# Maturing an antibody Fv against the putative HNH nuclease YajD

The target is YajD, a putative HNH nuclease from Bacillota. The antibody covers a surface built mostly from helices, with a few loop residues and one strand residue at its margins. It has two characters: a strongly basic region, rich in arginine and lysine with a few acids among them, and a greasy patch of leucine and alanine. HC mostly covers the greasy patch, and LC the basic region.

Structures and outcomes alike are computed, not measured: each verdict on binding reflects how a structure prediction model scored the interface. Residues are numbered sequentially along each chain as shown, not by an antibody scheme.

Target sequence: MNLYKTPKWIRKRIVILKRDEYMCRECKRYGKTTAATTVHHVIPVEKDLKLAFVNNNLLSLCASCHDAMHDRITNELTALGSLWVTRLGLSPHLEK

Starting antibody, HC and LC: VH: EVKLLESGGGLVKPGGSLKLSCTASGIIKKYDLESWVRQIPEKRLEWVASILDKARATYPDSVAGRFTISRDNVRNILYLQMSSLRSEDTALYYCARSHNLSYWGQGTLVTVSS VL: DIVMTQAAFSNPVTLGTSASISCRSTKSLSWGFEKIELYWYLQKPGQSPQLLIYQLSNRYSGVPNRFSSSGSGTDFTLRISRVEAEDVGVYYCAQGFQVPITFGGGTKLEIK

In silico complex, binder last:
């Protein structure tokens, strides 16, 4: 099943883009206004399917920031991707 | 549980260079944000560098191009290389960990004076 | 840069009474529904800073529940009920919303 082709995902993506004012949230941390093109799963779907539609796990990003969230070869989260997990308080191993 | 200890501070003339070190002991998280924060005694705290993983570093404009944060992952030592030092860089330099700045060392004093 | 502003001194307080410390930012510290990226640190005399509150209202491990923090928009308050002698020090607010991370000038808590 391709999650990203479902009507539920298409609607959720629009909700998240609107929430984020169609701006990349990573670029905003550096004072930049960059259009978002992707909604990223902060905790990847393959790690926890229950978070696939949770708003706090979804983050609007531009293409370059989205590419920076995963290692292209291993498909693991980069340090930047892992920092967003921590920043949003999404892991039981995160500091409280 | 995490203990941080800075070293390498001292007296240096304007235009000079100095390298600070921070050692850590205790349980250390992978992908932890590591930072340097400075303080003129009894005055404002100022963030001066952060590194996330061994390759990504950020700096405020006040020190960009003059300071370099780096890390020795084998020895678990955090560094701050300071160059082109100015009198306004005189401060107590702390290393700190996590994005919340949850762990702080004692600080090492850097004095930039003629 | 986001500027964080605090008064340099609180009103002196009697032990066992409440104190409030204000902090103001030049910009909102959240985007939409996210956690507000406001932090409070205490620096006791002769010590390094220690984290008290993260993300507006969450007490860090080991921080007594007599410390609380609230606010919205650009105005934030740390409240200390039943002030104790060990609460003496300088309280700093900070924002983690936008790089560079910035701190307020600190507010010294004084006991009568």
């Amino acid at each position: 099943m391709n999650l990203y082709k479902t009507p539920k995902w298409i609607r959720k993506r629009i909700v998240i883009l609107k929430r984020d004012e169609y701006m990349c949230r990573e670029c905003k941390r550096y004072g930049k206004t960059t259009a978002a093109t992707t909604v990223h799963h902060v905790i990847p779907v393959e790690k926890d399917l229950k978070l696939a539609f949770v708003n706090n796990n979804l983050l609007s990003l531009c293409a370059s920031c989205h590419d920076a969230m995963h290692d292209r070869i291993t498909n693991e989260l980069t340090a930047l991707g892992s920092l967003w997990v921590t920043r949003l308080g999404l892991s039981p191993h995160l500091e409280k | 549980e995490v203990k941080l200890l800075e070293s390498g501070g001292g007296l240096v003339k304007p235009g000079g260079s100095l390298k600070l070190s921070c050692t850590a002991s205790g349980i250390i998280k992978k992908y932890d944000l590591e930072s340097w924060v400075r303080q003129i005694p009894e005055k404002r705290l100022e963030w001066v560098a952060s590194i996330l993983d061994k390759a990504r570093a950020t700096y405020p404009d006040s020190v960009a191009g003059r300071f370099t944060i780096s890390r020795d992952n084998v020895r678990n030592i955090l560094y701050l290389q300071m160059s082109s030092l100015r009198s306004e860089d005189t401060a107590l330099y702390y290393c700190a960990r996590s994005h919340n700045l949850s762990y702080w060392g004692q600080g090492t004093l850097v004095t930039v004076s003629s | 840069d986001i500027v964080m502003t605090q008064a340099a001194f609180s009103n002196p307080v009697t032990l066992g009474t409440s104190a409030s410390i204000s902090c103001r930012s030049t910009k909102s510290l959240s985007w939409g529904f996210e956690k507000i990226e406001l932090y409070w640190y205490l620096q006791k005399p002769g010590q390094s800073p220690q984290l008290l509150i993260y993300q507006l209202s969450n007490r860090y491990s080991g921080v007594p529940n007599r410390f609380s923090s609230s606010g919205s928009g650009t105005d934030f308050t740390l409240r200390i009920s039943r002030v104790e002698a060990e609460d003496v020090g300088v309280y700093y607010c900070a924002q983690g919303f936008q790089v560079p991370i910035t701190f307020g000038g600190g507010t010294k808590l004084e006991i009568k």

In the starting model, HC Tyr31 and Leu52 pack on target Ala79, and HC His99 packs on target Leu83. LC Trp31 lies across target Met23, Arg25 and Lys28, while LC Glu34 forms a salt bridge with target Arg25. This antibody is the first template; each round mutates the current template.

## 1. LC Tyr54 to Asp

Seemingly, the LC Tyr54 to Asp variant's affinity for the target is higher than the template's, so the model carries it forward. Position 54 is a framework residue beside CDR-L2. Tyr54 packs on target Lys96; Asp54 has no steady contact. Elsewhere, LC Phe33 gains packing on target Arg25 and Leu88, while LC Glu34 loses its salt bridge with Arg25. An acid may simply suit so basic a target, but the contacts don't settle the matter.

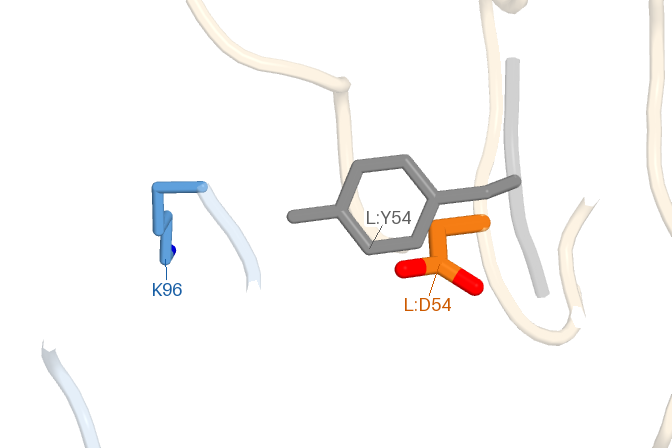
LC Tyr54 to Asp, with the old side chain in gray, the new one in orange and target Lys96 in blue. In every panel, a dashed line is a polar contact in that particular model; the text follows the consensus of the predictions, so the two can differ.

## 2. HC Leu33 to Ile

Mutant HC Leu33 to Ile; target binding is predicted to be diminished, and the template stays as it was. This CDR-H1 side chain has no steady target contact either before or after. The one recorded loss is distant: the salt bridge between LC Glu37 and target Arg87. Nothing at position 33 itself explains the result.

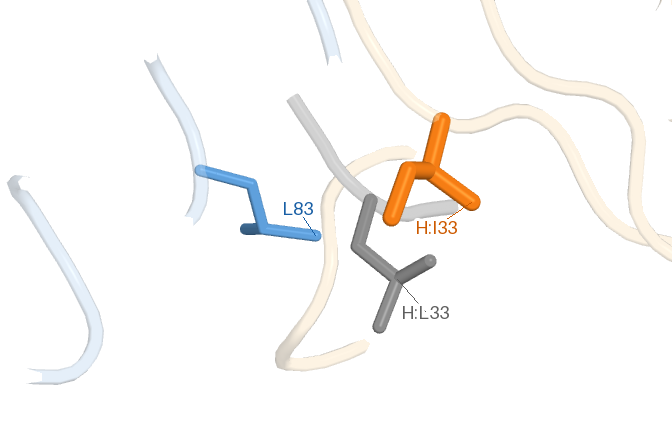
HC Leu33 to Ile, shown with target Leu83.

## 3. LC Trp31 to Glu

Here LC Trp31 to Glu is examined. Binding to the target is predicted to be enhanced by it, and Glu31 joins the template. In CDR-L1, Trp31 packs on target Glu21, Met23, Arg25 and Lys28 and hydrogen-bonds to Glu21. Glu31 makes only faint contact with Arg25 and Lys28, but LC Glu34 regains its salt bridge with Arg25. The likely reason is charge: an acid suits a neighborhood of arginine and lysine, even with less packing.

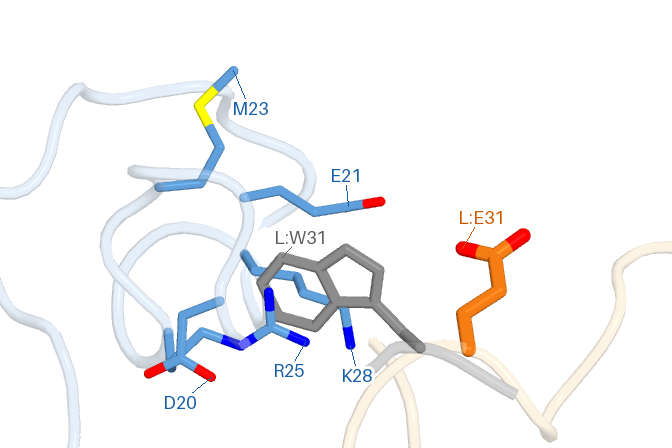
LC Trp31 to Glu, shown with target Asp20, Glu21, Met23, Arg25 and Lys28.

## 4. HC Tyr31 to Leu

Our calculations indicate that HC Tyr31 to Leu disfavors complex formation with the target, so the template keeps its tyrosine. In CDR-H1, Tyr31 packs on target Thr78 and Ala79, and Leu31 packs on the same two residues. The recorded losses are on LC, where Phe33 leaves target Asp20 and Phe97 leaves target Lys28. Leucine lacks tyrosine's aromatic ring and hydroxyl, which may matter, though the local contacts show no difference.

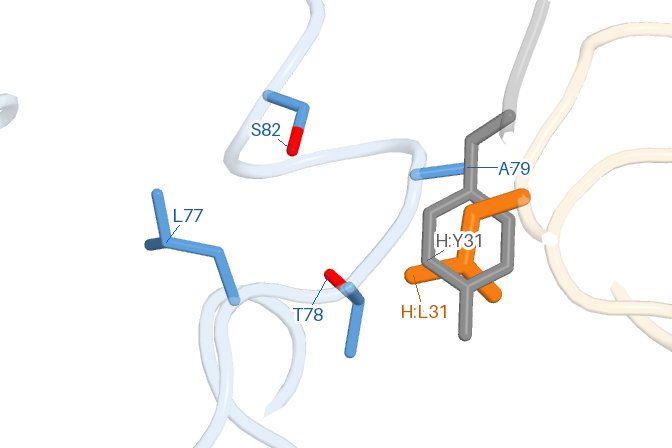
HC Tyr31 to Leu, shown with target Leu77, Thr78, Ala79 and Ser82.

## 5. HC Asp53 to Leu

HC Asp53 to Leu probably impairs binding, and the predicted drop is large; the mutation is not kept. This CDR-H2 residue only grazes target Ala79, whether it is Asp or Leu. LC Phe97 loses its packing on target Lys28, yet LC Glu31 gains a salt bridge with that same lysine. These contacts don't account for so large a fall.

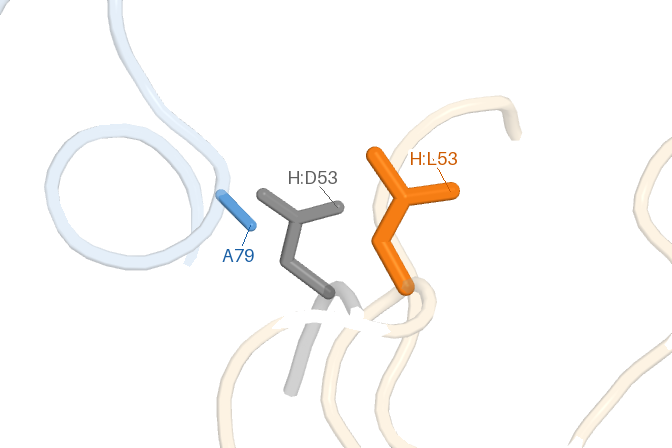
HC Asp53 to Leu, shown with target Ala79.

## 6. HC Arg56 to Tyr with LC Phe33 to Val

Taken together, HC Arg56 to Tyr and LC Phe33 to Val may well bind the target less tightly than the template, by prediction, and neither is adopted. Arg56, in CDR-H2, lightly touches target Glu26, Ala68 and Leu80; Tyr56 has no steady contact. In CDR-L1, Phe33 packs on target Arg19, Asp20, Leu59 and Leu88, whereas Val33 packs only on Arg25. Valine's smaller side chain plausibly fills this site less well, but the pair doesn't reveal which mutation costs more.

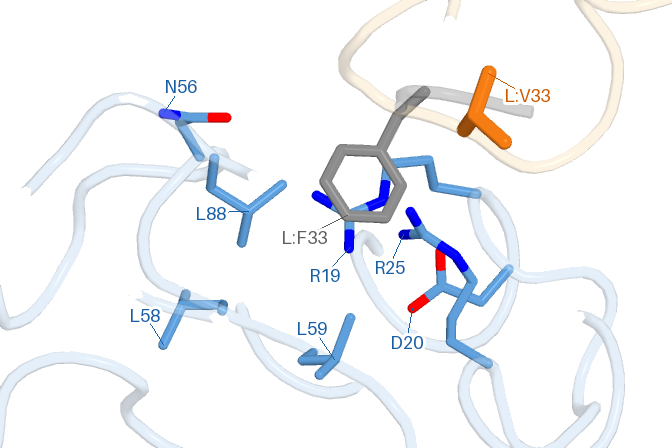
LC Phe33 to Val, shown with target Arg19, Asp20, Arg25, Asn56, Leu58, Leu59 and Leu88.

## 7. LC Phe33 to His

Seemingly, the LC Phe33 to His variant's affinity for the target is much lower than the template's, so Phe33 remains. His33 retains only slight contact with target Arg19 and gains a slight one with Asn56, giving up the packing on Asp20, Leu59 and Leu88. Two salt bridges appear nearby, LC Glu31 to target Lys28 and LC Glu37 to target Arg87, without rescuing the prediction. Histidine is aromatic but smaller and more polar than phenylalanine, a probable poor match for the two leucines.

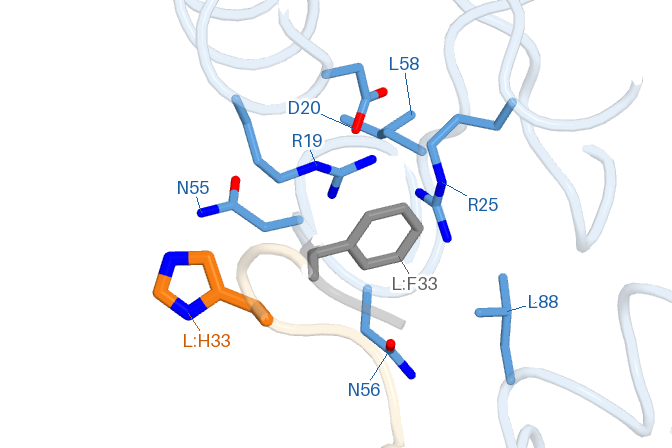
LC Phe33 to His, shown with target Arg19, Asp20, Arg25, Asn55, Asn56, Leu58 and Leu88.

## 8. HC Tyr31 to Glu

Mutant HC Tyr31 to Glu; target binding is predicted to be diminished, and the template is unchanged. Glu31 trades tyrosine's packing on target Thr78 and Ala79 for packing on Ser82. On LC, Glu34 loses both its salt bridge with target Arg25 and its packing on Trp84. A charged side chain probably suits this small, largely uncharged patch poorly, but leucine was also predicted to be worse here, so charge can't be the whole story.

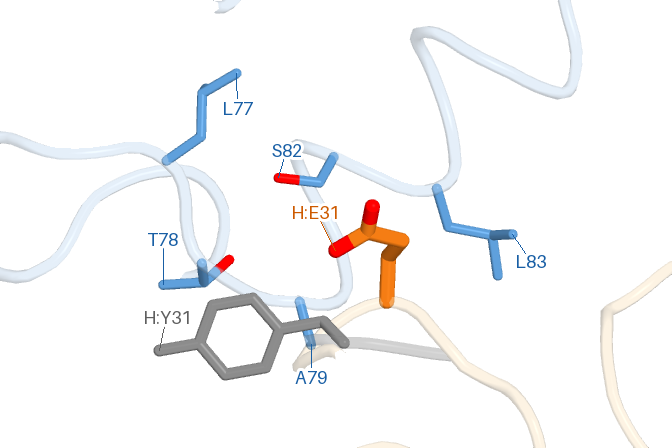
HC Tyr31 to Glu, shown with target Leu77, Thr78, Ala79, Ser82 and Leu83.

## 9. LC Gly32 to Met

Here LC Gly32 to Met is examined. Binding to the target is predicted to be strongly diminished by it, and the glycine stays. Gly32 in CDR-L1 has only a glancing contact with target Arg25, and Met32 has no steady one. Its neighbors suffer: LC Phe33 loses target Asp20 and Leu88, and LC Glu34 loses Trp84. Presumably the added bulk disturbs the loop that presents them.

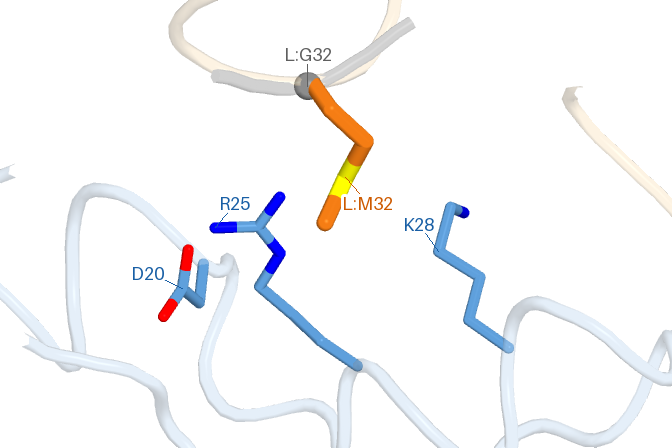
LC Gly32 to Met, shown with target Asp20, Arg25 and Lys28.

## 10. LC Phe33 to Ile with LC Glu34 to Arg

Our calculations indicate that LC Phe33 to Ile with LC Glu34 to Arg disfavors complex formation with the target; the template is retained. Ile33 packs on target Asn55 and Asn56 instead of Phe33's four partners. Arg34 still packs on target Trp84, but Glu34's salt bridge with Arg25 is gone, and the new positive charge lies near Arg29 and Arg87. Like-charge repulsion is a likely contributor, though the two effects can't be separated.

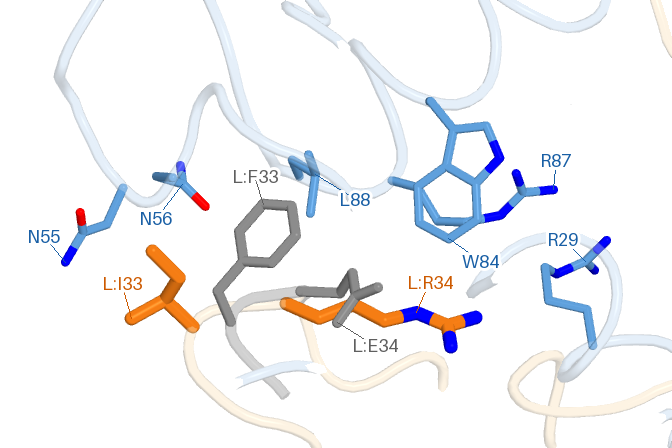
LC Phe33 to Ile and Glu34 to Arg, shown with target Arg29, Asn55, Asn56, Trp84, Arg87 and Leu88.

## 11. LC Phe33 to Tyr with LC Glu34 to Tyr

LC Phe33 to Tyr with LC Glu34 to Tyr probably impairs binding, by a large predicted margin, and neither tyrosine is carried forward. Tyr33 hydrogen-bonds to target Arg19 and packs on Asn56. Tyr34 hydrogen-bonds to Arg25 and packs on Arg25, Trp84 and Leu88, but it cannot supply glutamate's negative charge. The whole pose also shifts, and HC Tyr31 and Leu52 lose their packing on target Ala79. That lost HC packing may explain much of the drop.

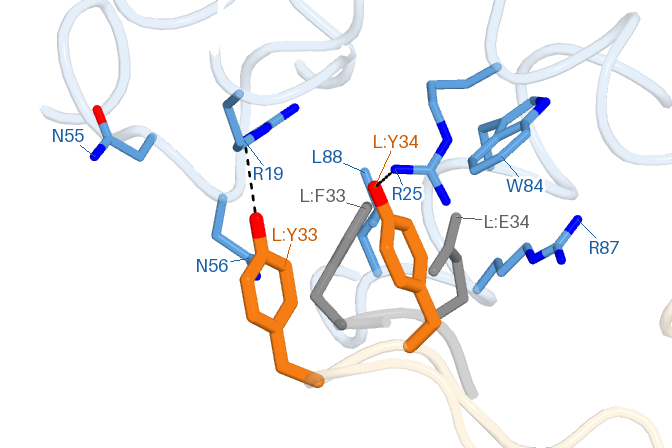
LC Phe33 to Tyr and Glu34 to Tyr, shown with target Arg19, Arg25, Asn55, Asn56, Trp84, Arg87 and Leu88.

## 12. HC Asn100 to Asp

Taken alone, the HC Asn100 to Asp variant may well bind the target less tightly than the template, according to the model, so Asn100 stays. Neither side chain at this CDR-H3 position has a steady target contact. LC Glu37 gains a salt bridge with target Arg87, while LC Phe33 loses Asp20 and LC Phe97 loses Lys28. The contacts offer no clear reason.

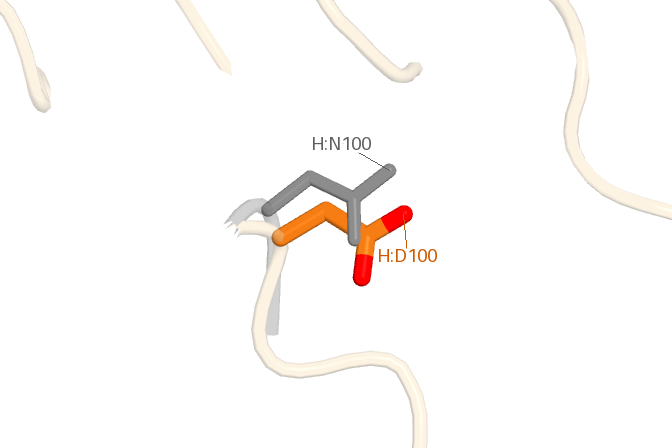
HC Asn100 to Asp, with no target residue close enough to be drawn.

## 13. HC Leu52 to Val

Seemingly, the HC Leu52 to Val variant's affinity for the target is lower than the template's, and Leu52 is kept. In CDR-H2, Leu52 packs on target Ala79, Leu80 and Leu83; Val52 holds Ala79 and Leu83 but loses Leu80. Valine's shorter side chain probably covers less of this greasy patch.

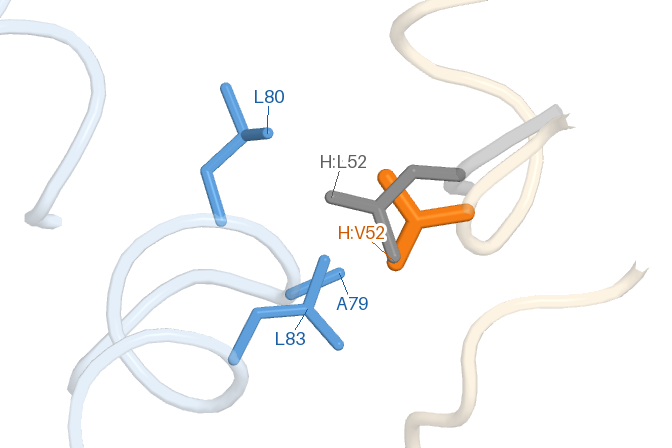
HC Leu52 to Val, shown with target Ala79, Leu80 and Leu83.

## 14. HC Leu52 to Lys with LC Glu34 to Tyr

Mutant HC Leu52 to Lys with LC Glu34 to Tyr; target binding is predicted to be greatly diminished, and the template stands. Before the change, Leu52 packs on the Ala79, Leu80 and Leu83 patch, while Glu34 pairs with target Arg25 and packs on Trp84. Afterward the model can't place the complex reliably, so no new contacts can be read. Putting a charged lysine against an apolar patch is a plausible fault, but the double change leaves the blame unassigned.

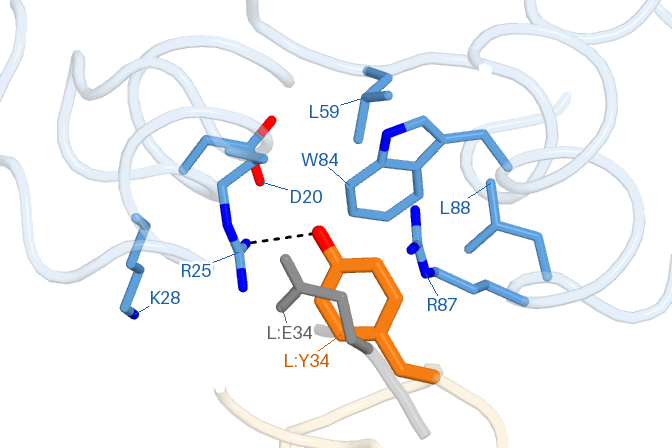
LC Glu34 to Tyr, shown with target Asp20, Arg25, Lys28, Leu59, Trp84, Arg87 and Leu88.

## 15. LC Phe97 to Val with LC Gln98 to Arg

Here LC Phe97 to Val with LC Gln98 to Arg is examined. Binding to the target is predicted to be enhanced by the pair, and both enter the template. In CDR-L3, Phe97 packs on target Lys28, whereas Val97 makes a backbone hydrogen bond to Arg29. Gln98 packs on target Gly31; Arg98 packs on Arg29 and hydrogen-bonds to the backbone of Lys28. That bond may offset the like charge of nearby Lys28, but neither mutation was tested alone.

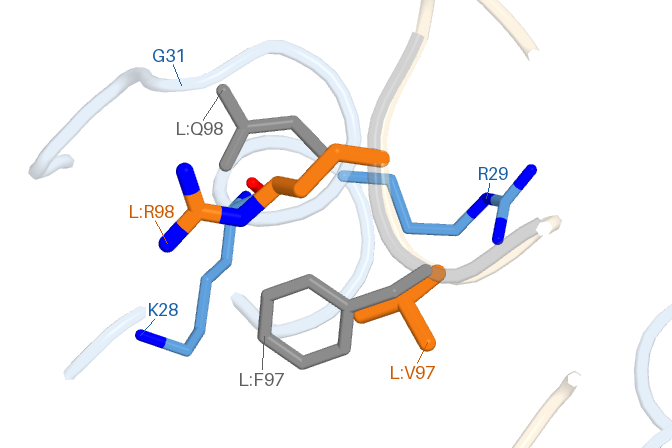
LC Phe97 to Val and Gln98 to Arg, shown with target Lys28, Arg29 and Gly31.

## 16. HC Leu33 to Met with LC Gly96 to Asp

Our calculations indicate that HC Leu33 to Met with LC Gly96 to Asp favors complex formation with the target, and the pair becomes part of the template. Met33 adds only a faint contact with target Leu83. In CDR-L3, Asp96 keeps glycine's backbone hydrogen bond to target Arg29 and adds salt bridges with Arg29 and Arg87. LC Glu34 loses its salt bridge with Arg25, but LC Glu31 gains one. Opposite charges make Asp96 the likelier contributor, though the pair was not split.

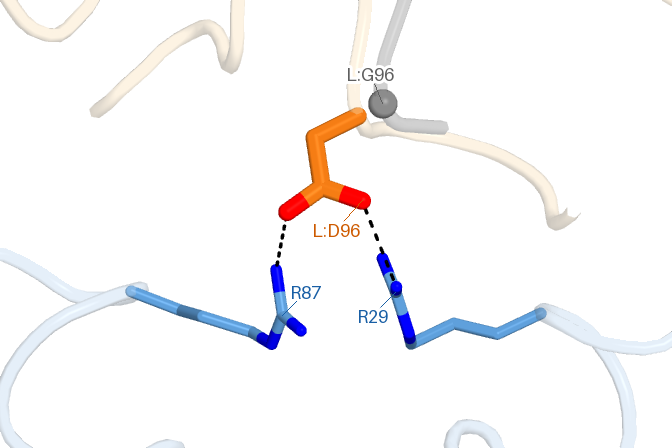
LC Gly96 to Asp, shown with target Arg29 and Arg87.

## 17. LC Lys35 to Arg with LC Arg98 to Lys

LC Lys35 to Arg with LC Arg98 to Lys probably makes no difference to binding, and the template is left as it is. In CDR-L1, Lys35 and Arg35 both pack on target Gly89. Lys98 touches target Lys28, Arg29 and Gly31 only lightly, without arginine's hydrogen bond to the Lys28 backbone. Both swaps preserve positive charge, which may be why the prediction barely moves.

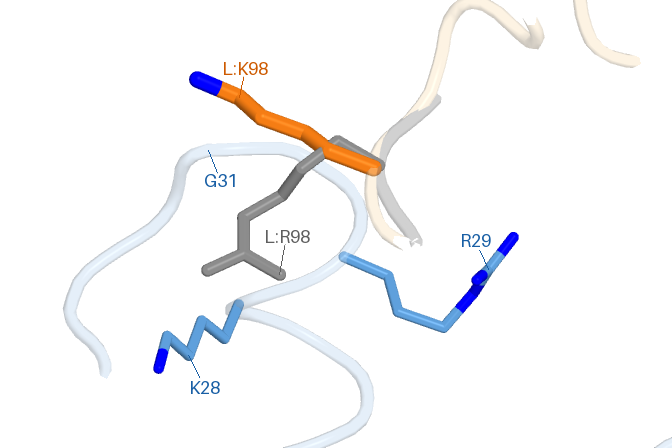
LC Arg98 to Lys, shown with target Lys28, Arg29 and Gly31.

## The best design

The best design is the template that emerged from round 16. It carries HC Leu33 to Met and LC Trp31 to Glu, Tyr54 to Asp, Gly96 to Asp, Phe97 to Val and Gln98 to Arg. Its predicted binding is far better than the starting antibody's, and its modeled interface is confident.

Best design, HC and LC: VH: EVKLLESGGGLVKPGGSLKLSCTASGIIKKYDMESWVRQIPEKRLEWVASILDKARATYPDSVAGRFTISRDNVRNILYLQMSSLRSEDTALYYCARSHNLSYWGQGTLVTVSS VL: DIVMTQAAFSNPVTLGTSASISCRSTKSLSEGFEKIELYWYLQKPGQSPQLLIDQLSNRYSGVPNRFSSSGSGTDFTLRISRVEAEDVGVYYCAQDVRVPITFGGGTKLEIK

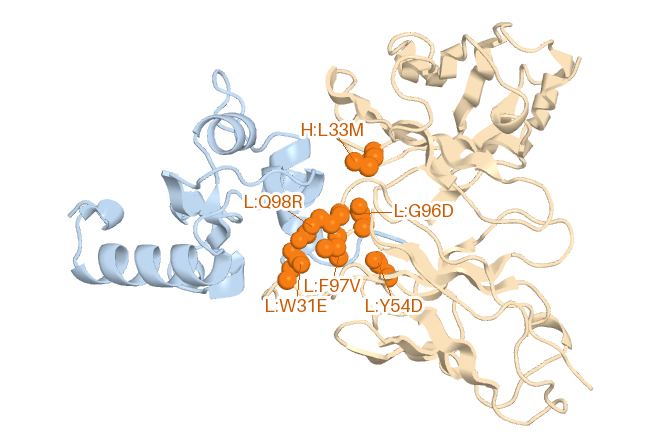
The whole final complex, with the target in pale blue, the antibody in pale orange and the side chains that differ from the start as orange spheres.

## What this target wants from a binder

The predictions favor acids facing the basic region. LC Glu31 pairs with target Arg25 and Lys28 in the final model, LC Asp96 with Arg29 and Arg87, and LC Glu37 with Arg87. Glu31 improved the prediction by itself; Asp96 did so only alongside HC Met33. LC Glu34 also seems worth keeping, since both Arg and Tyr accompanied worse predictions, though always with a second mutation. Positive charge is not excluded: LC Arg98 arrived in a favorable pair.

LC position 33 favors phenylalanine, which packs among target Arg19, Arg25, Leu59, Trp84 and Leu88. Val, His, Ile and Tyr all came with worse predictions, but only His was tested alone. Beside it, Gly32 is best left small, judging by methionine.

On HC, the greasy patch favors leucine at position 52, where valine alone was worse and lysine appeared in a much worse pair. Tyrosine is favored at position 31 over both Leu and Glu. HC Asp53 and Asn100 are also best left alone, although the contacts don't show why. The designs to avoid, on these predictions, shrink or polarize the apolar anchors, or add bulk at LC Gly32.